# Reshaping a nanobody against a bacterial DUF6265 protein

A tryptophan sits on a loop of this bacterial DUF6265 domain-containing protein, near strands bearing aromatic, histidine and charged side chains. That surface was the site for a designed nanobody. All structures and effects on binding were computed, with a model's interface score as the judge, and none was measured.

Target sequence: MSKFPTIGLSGVSPAELSWLSGNWLGQNGQDPVEEHWSPLRGNTLMGMFRWVKDGKVRFYELLAVEQDGESVFLRIKHFHPGLVGWEEKDRAHEFVLVQLKGQEAVFLELDKPNARWTVYRLEGRDRLVSYFTRENEPVTDTGMFEYTRQ

Starting nanobody: EVQLVESGGGLVQPGGSLRLSCAASGFDISDYDLAWFRQAPGKEREGVSGIILIIDYTYYADSVKGRFTISSDNAKNTVYLQMNSLRPEDTAVYYCARSKDFPSWKLKEGLFPYWGKGTLVTVSS

Here is the predicted structure of the unmutated complex.
């Protein structure tokens, strides 16, 4: 049995992830990290991520939780400082929602060998955890982001 | 100092497989973009595959998609290239290269200032 499902959920919507909305501040080691997620609008949640190392931006992400057909997707593009994109202009790093239980959402990476799950979990009202994991891979401190609602 | 040491090259039959290794020292691979390039006799050096380790993002030249897989072992500070379904036209010296201070994600030689000495792969009957 797989650690998490491998088939995209149908019959769900971005509204069911509205608990993600907010301003979230955390650290990765000594590096500040933050995520900011919009309220639901246009059947989407929009997010950004920023990682700061030694007082300088390492990179940005623009994220979207959106419905496409019967499934919900997490789509991400990465940028250098100056908003110089990493991905091609017509592509994004894509994950499909495969599990939603209360305040825990699990997305599966698309179109990759050795695909990962990315997990978002809200604990209580004010603690957000996100991490990546693979089938036979433990979650480690280096793979987990912990945020506090601001 | 930055060092990149390739290994795993050799002679292999068409349709066969090889796994190349790139052992890195003098830096932590998890902070950089690493890539494989190759140069066949009489040809210009060309990009094969790259990995941006900070986000575990991989990319490939069209000629090798579906046949080659780039991966890493961060604990060993090593990047690998698994080459399957090898063809005579894959014969080349394969080089490991590292980006400067930030990901390039493009397989352009000029975006990678640090290089290993290469390992020879020969695909022949």
């Amino acid at each position: 049995m797989s650690k998490f499902p491998t088939i995209g959920l149908s019959g769900v919507s971005p509204a069911e992830l509205s608990w993600l909305s907010g301003n979230w501040l955390g650290q990765n080691g000594q590096d500040p990290v933050e995520e900011h997620w919009s309220p639901l609008r246009g059947n989407t949640l929009m997010g950004m991520f920023r990682w700061v190392k030694d007082g300088k931006v390492r990179f940005y992400e623009l994220l979207a939780v959106e419905q496409d057909g019967e499934s919900v997707f997490l789509r991400i593009k990465h940028f250098h400082p100056g908003l110089v994109g990493w991905e091609e202009k017509d592509r994004a790093h894509e994950f499909v929602l495969v599990q939603l239980k209360g305040q825990e959402a699990v997305f599966l990476e698309l179109d990759k060998p050795n695909a990962r799950w990315t997990v978002y979990r809200l604990e209580g009202r004010d603690r957000l955890v996100s991490y990546f994991t693979r089938e036979n891979e433990p979650v480690t401190d280096t793979g987990m982001f912990e945020y506090t609602r601001q | 100092e930055v060092q990149l040491v390739e290994s795993g090259g050799g002679l292999v039959q068409p349709g066969g497989s090889l796994r190349l290794s790139c052992a890195a020292s003098g830096f932590d691979i998890s902070d950089y973009d690493l890539a494989w390039f190759r140069q066949a006799p009489g040809k210009e050096r060309e990009g094969v595959s790259g990995i941006i380790l900070i986000i575990d993002y991989t990319y490939y030249a069209d000629s090798v998609k579906g046949r080659f897989t780039i991966s890493s072992d961060n604990a060993k500070n090593t990047v690998y290239l698994q080459m399957n379904s090898l063809r005579p036209e894959d014969t080349a010296v394969y080089y490991c290269a590292r980006s400067k201070d930030f990901p390039s994600w493009k397989l352009k030689e000029g975006l990678f200032p640090y290089w290993g000495k290469g390992t020879l792969v020969t695909v022949s009957s």

Numbering runs sequentially along each chain and follows no antibody scheme. In the starting model, the nanobody's CDR2 laid Ile52, Ile54 and Ile55 across a patch formed by target Trp51, Arg58, Phe59, His78 and Trp86. Asp31 in CDR1 paired with target Arg58, while Pro103 and Trp105 in CDR3 also rested on Trp86. Each variant was made from the incumbent, the best design up to that point, and compared with it.

## P103G

Replacing Pro103 in CDR3 with glycine was predicted to strengthen binding. The proline had lain against target His80 and Trp86, with a backbone hydrogen bond to His80, whereas glycine only grazed Trp86. Other nanobody residues gained contacts: Tyr57 with target His93, Tyr60 with Pro113 and Phe102 with Trp86. A more flexible loop may have let the nanobody settle differently. This variant became the incumbent.

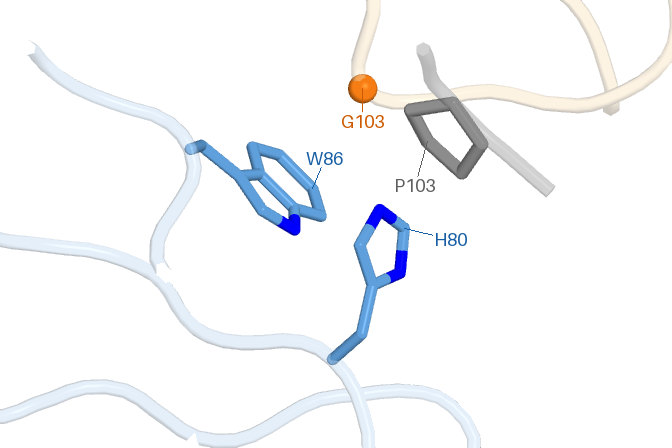
P103G beside target His80 and Trp86, with the old side chain in gray, the new one in orange and target residues in blue. In every panel, a dashed line is a polar contact in that particular model; the discussion ignores those that don't recur across predictions.

## G103M

With methionine at the same position, predicted affinity decreased sharply. It brushed target His80 in place of glycine's light touch on Trp86. Nanobody Ile54, Tyr57 and Trp105 lost their packing on target Phe59, Lys112 and Glu87, respectively, which suggests that the long side chain shifted the whole interface.

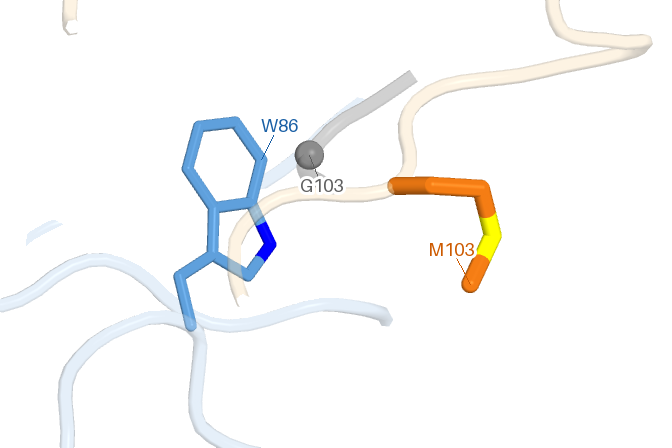
G103M shown with target Trp86.

## I52L

The CDR2 substitution I52L was inferior by the score. Leucine leaned on target Trp86 as isoleucine had, but nanobody Ile55 lost its own contact with that ring. Moving the side chain's branch point may have disturbed how the neighbors shared the tryptophan.

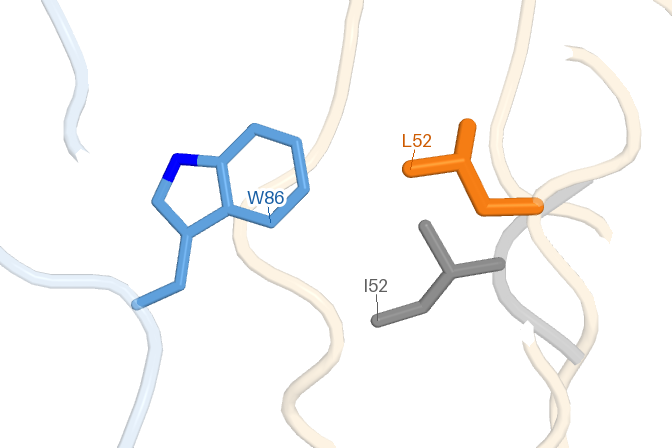
I52L next to target Trp86.

## I55V+D56E+K106N

Together, I55V and D56E in CDR2 and K106N in CDR3 were predicted to destabilize the complex severely. In the incumbent, Ile55 had fitted against target Phe59, His78 and Trp86, while Asp56 and Lys106 had formed salt bridges with target Arg134 and Glu88. The variant yielded no reliable binding pose, and the blame could not be assigned to any one substitution.

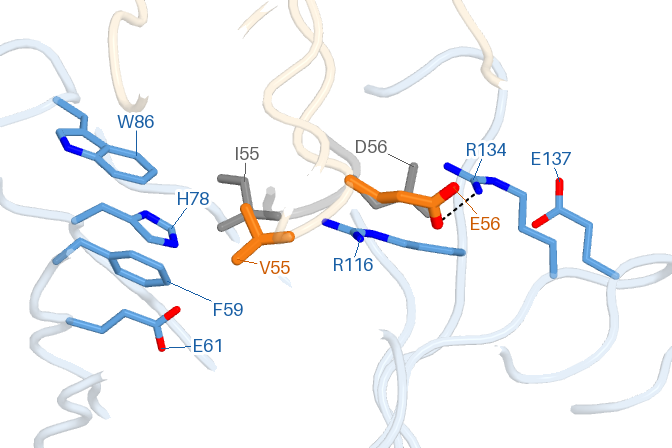
I55V and D56E among target Phe59, His78, Trp86, Arg116 and Arg134.

## G103W

Tryptophan in place of Gly103 was predicted to weaken binding greatly. Where glycine had just reached target Trp86, the new residue's contacts could not be read, because the model could not place the nanobody with confidence. Taken with proline and methionine, this suggested that the position was best left without a side chain.

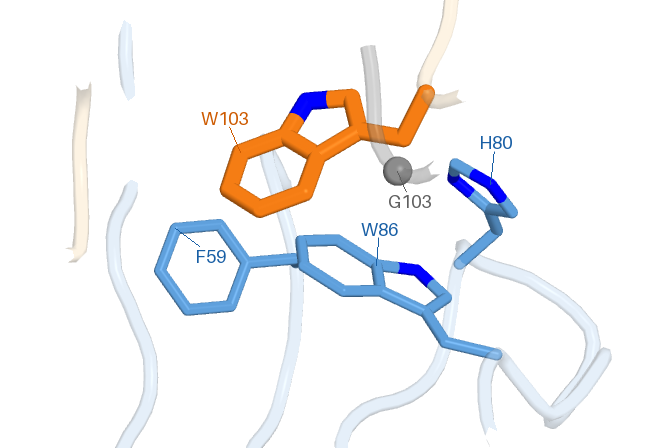
G103W laid onto the earlier design's pose, with target Phe59, His80 and Trp86.

## Y57F

Predicted affinity decreased when Tyr57 in CDR2 became phenylalanine. Both rings packed against target His93 and Lys112, so the contacts did not explain the loss. The missing hydroxyl may have mattered in these polar surroundings.

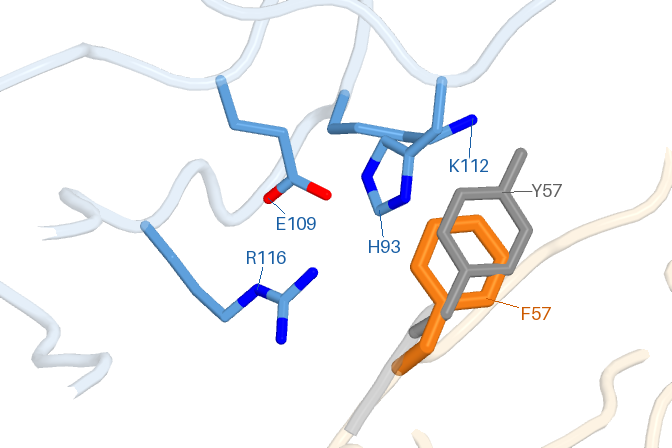
Y57F with target His93, Glu109, Lys112 and Arg116.

## Y57E+F102Q+W105Y

Combining Y57E with the CDR3 substitutions F102Q and W105Y gave a variant that was inferior by the score. Glu57 gained a hydrogen bond to target His93 and a salt bridge with Arg116, but left Lys112 and brought its negative charge near target Glu87 and Glu109.

Gln102 only skimmed target Arg58, His80 and Trp86, where phenylalanine had packed against these and Phe59. Tyr105 kept contact with target Trp86 and Glu87 but not Glu88, and nanobody Lys106 lost its salt bridge to Glu88. Repulsion and thinner packing could both have contributed.

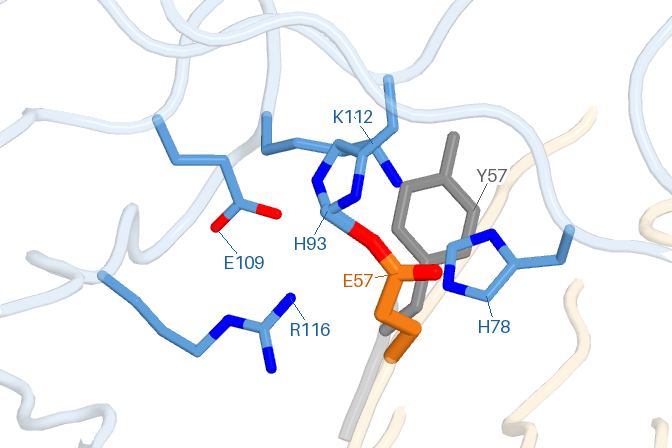
Y57E amid target His93, Glu109, Lys112 and Arg116.

## D31F

In CDR1, D31F was predicted to be strongly destabilizing to the complex. Aspartate had formed a salt bridge with target Arg58, which a neutral phenyl ring cannot do. No dependable pose emerged, consistent with that charge pair helping to hold the nanobody in place.

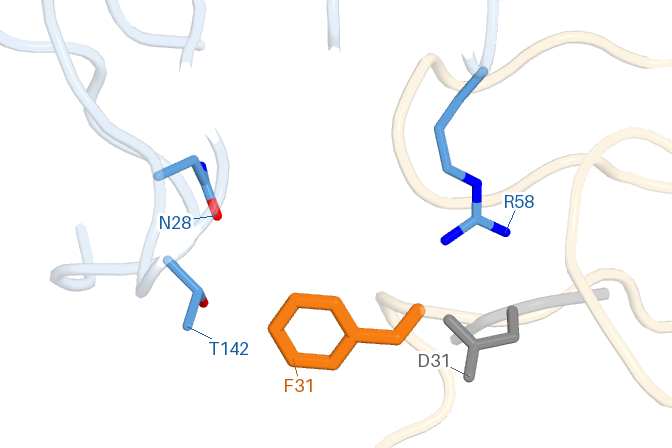
D31F near target Asn28, Arg58 and Thr142.

## I54P

Proline at CDR2 position 54 was far inferior by the score. Isoleucine had spanned target Trp51, Arg58 and Phe59, but proline reached only Trp51. Its compact ring covered less of the patch and may also have strained the loop, although nanobody Gly103 gained a backbone hydrogen bond to target His80.

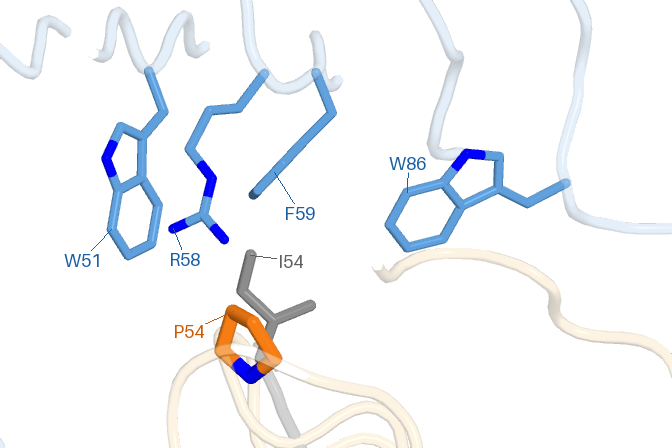
I54P with target Trp51, Arg58, Phe59 and Trp86.

## Y57Q

The substitution Y57Q was predicted to weaken binding. Glutamine stayed against target His93 and hydrogen-bonded to it, but gave up tyrosine's packing on Lys112. A polar group without the broad ring was apparently insufficient, just as the ring without its hydroxyl had been.

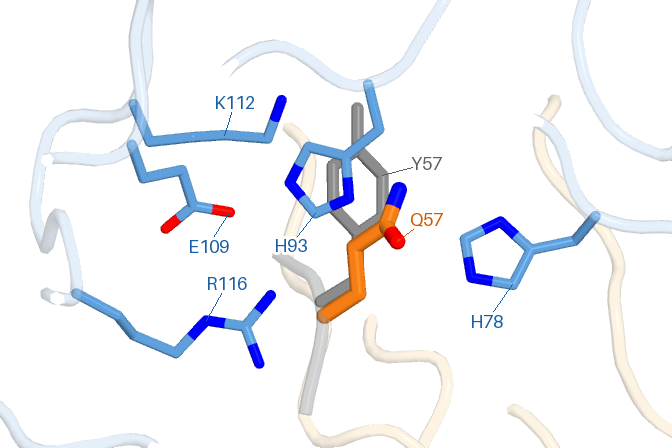
Y57Q alongside target His93, Glu109, Lys112 and Arg116.

## I55V

On its own, I55V lowered predicted affinity. Valine retained packing on target Phe59 and Trp86 and the backbone hydrogen bond to Arg116, but fell short of His78. Neighboring Ile54 also lost its hold on target Arg58 and Phe59. Removing a single carbon seemed to loosen this hydrophobic cluster, despite new contacts elsewhere.

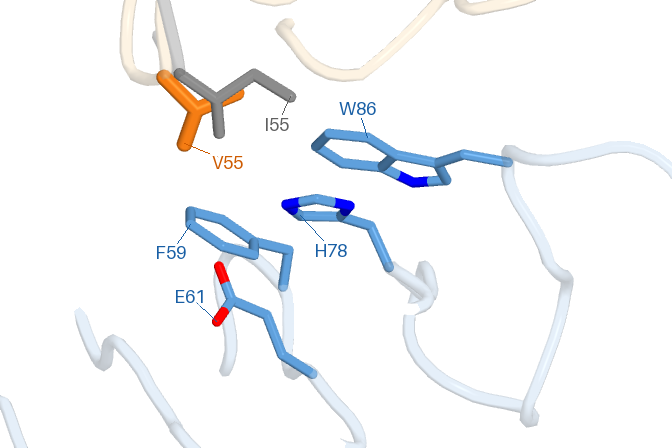
I55V facing target Phe59, Glu61, His78 and Trp86.

## I55F

Enlarging the same residue with I55F was predicted to weaken binding drastically. Isoleucine's fit among target Phe59, His78 and Trp86 gave way to a complex too uncertain to interpret. With both a smaller and a larger side chain faring worse, the space appeared closely matched to isoleucine.

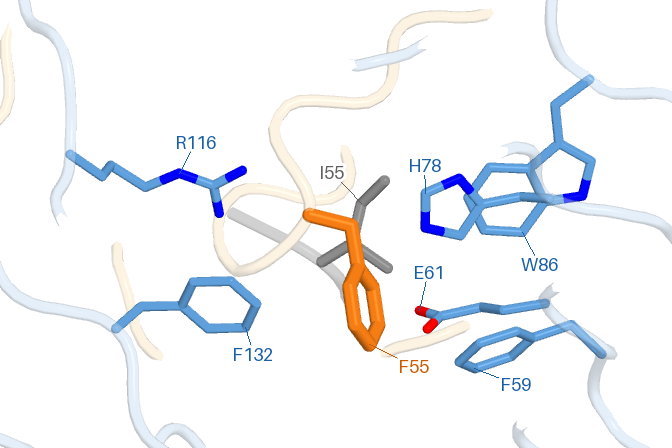
I55F among target Phe59, His78, Trp86, Arg116 and Phe132.

## Y57H

Histidine at position 57 brought a large decrease in predicted affinity. Tyrosine had rested on target His93 and Lys112, but the variant had no trustworthy pose to compare. The smaller ring may have lacked tyrosine's reach, though the size of the loss remained unexplained.

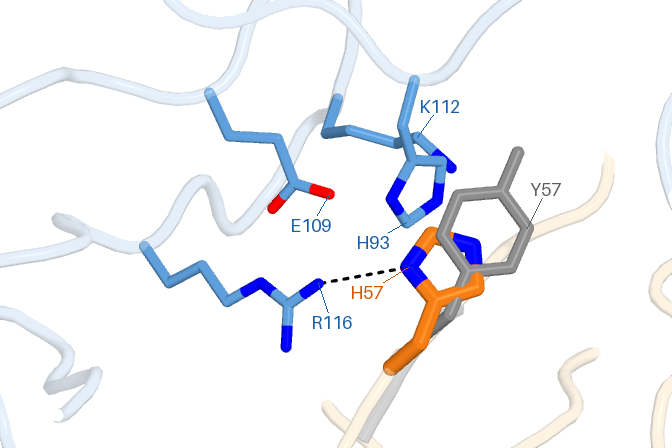
Y57H near target His93, Glu109, Lys112 and Arg116.

## W105Q

Exchanging Trp105 in CDR3 for glutamine was predicted to stabilize the complex. Tryptophan had covered target Trp86, Glu87 and Glu88 and hydrogen-bonded to the Trp86 backbone. Glutamine packed only on Glu87, but formed hydrogen bonds with that residue and target His93, while nanobody Tyr57 gained contact with target Arg116. An amide, able both to donate and to accept hydrogen bonds, probably suited this polar edge better. The variant became the incumbent, carrying P103G+W105Q.

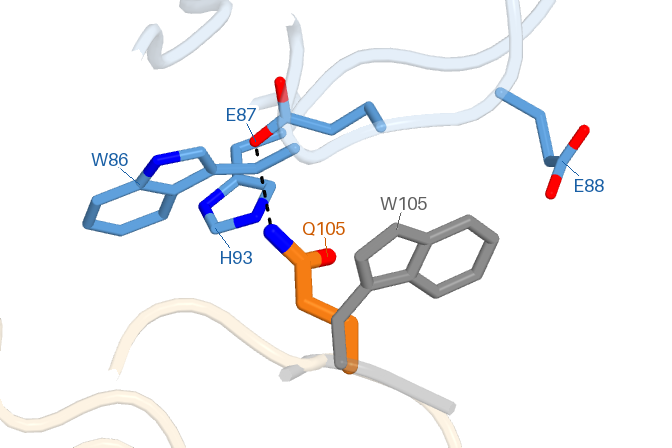
W105Q with target Trp86, Glu87, Glu88 and His93.

## K106R

Next door in CDR3, K106R proved far inferior by the score. Lysine had made a salt bridge with target Glu88, which arginine scarcely reached, and nanobody Tyr57 lost its packing on target Arg116. The charge was unchanged, so arginine's longer, flat-ended side chain probably had the wrong geometry.

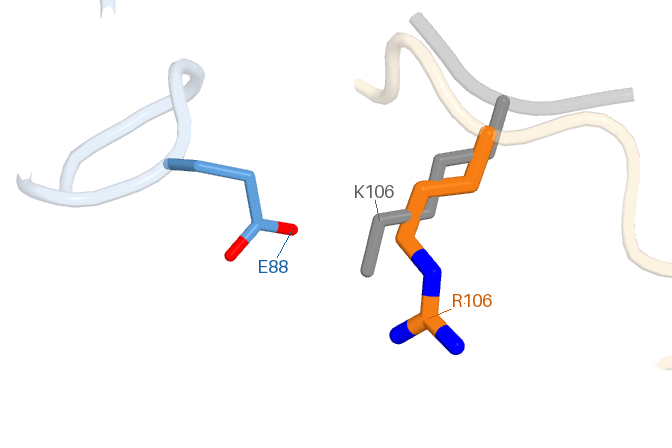
K106R beside target Glu88.

## I55F+Y57T+F102Y

Predicted affinity fell steeply with I55F and Y57T in CDR2 plus F102Y in CDR3. The incumbent's Ile55 and Phe102 had both packed on target Phe59 and Trp86, and Tyr57 on His93, Lys112 and Arg116. No credible pose remained. I55F alone had done similar harm in the previous incumbent, so little could be learned about the other substitutions.

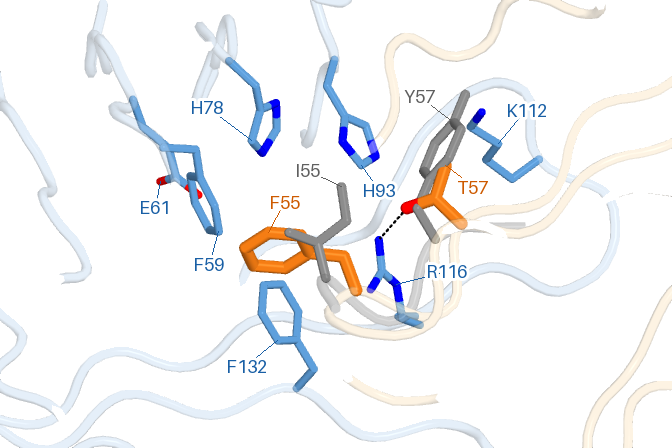
I55F and Y57T with target Phe59, His78, His93, Lys112 and Arg116.

## S30T+D56A+F102L

A variant with S30T in CDR1, D56A in CDR2 and F102L in CDR3 was superior by the score. Thr30 hydrogen-bonded to target Arg58, where serine had made no lasting contact. Ala56 gave up aspartate's salt bridge with target Arg134 and backbone bond to Arg116, but kept a backbone bond to Arg134, packed on Phe132 and removed a negative charge near Glu137.

Leu102 preserved phenylalanine's packing on target Trp86 and backbone bond to His80, while shedding its other packing. In the nanobody framework, Lys65 gained contact with target Pro113. No substitution was tested alone, so the gain belonged to the set, which was carried forward.

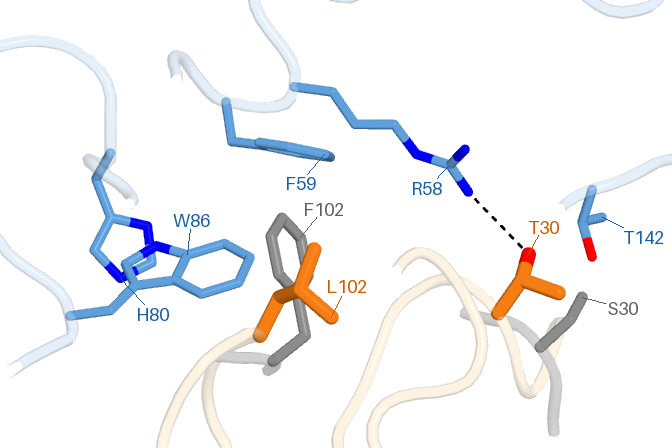
F102L and S30T with target Arg58, Phe59, His80 and Trp86.

## The resulting design

The best design overall carried S30T+D56A+F102L+P103G+W105Q. It was far superior to the starting nanobody by the score, and its interface was modelled with confidence.

Final nanobody: EVQLVESGGGLVQPGGSLRLSCAASGFDITDYDLAWFRQAPGKEREGVSGIILIIAYTYYADSVKGRFTISSDNAKNTVYLQMNSLRPEDTAVYYCARSKDLGSQKLKEGLFPYWGKGTLVTVSS

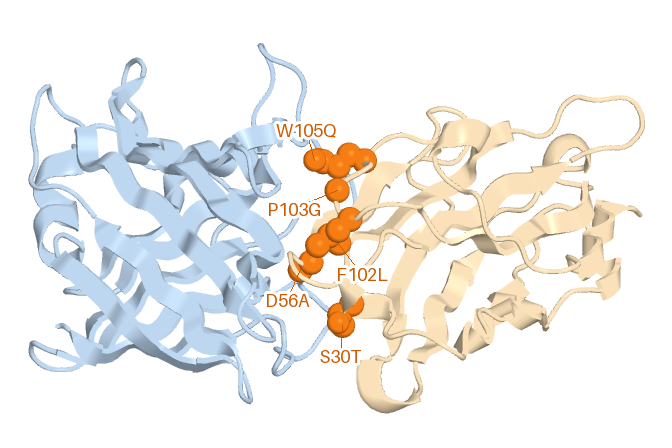
The whole final complex, with the target in pale blue, the nanobody in pale orange and side chains that differ from the start as orange spheres.

## What this target wants from a binder

The predictions favored a closely fitted aliphatic core in CDR2: Ile52 on target Trp86, Ile54 across Trp51, Arg58 and Phe59, and Ile55 among Phe59, His78 and Trp86. Even conservative changes at positions 52 and 55 lowered predicted affinity. Beside this core, position 57 favored tyrosine, whose ring and hydroxyl appeared to suit target His93, Lys112 and Arg116.

Around the edge, the predictions favored specific polar partners: Asp31 for target Arg58 and Lys53, Gln105 for Glu87 and His93, and Lys106 for Glu88. Position 103 did best as glycine. Thr30, Ala56 and Leu102 were supported only as a group.

The changes to avoid, by these predictions, were bulk at positions 55 and 103, proline at 54, phenylalanine for the acid at 31 and arginine for the lysine at 106. More contact at one position was no guarantee of a predicted gain, since both successful single substitutions made a side chain smaller.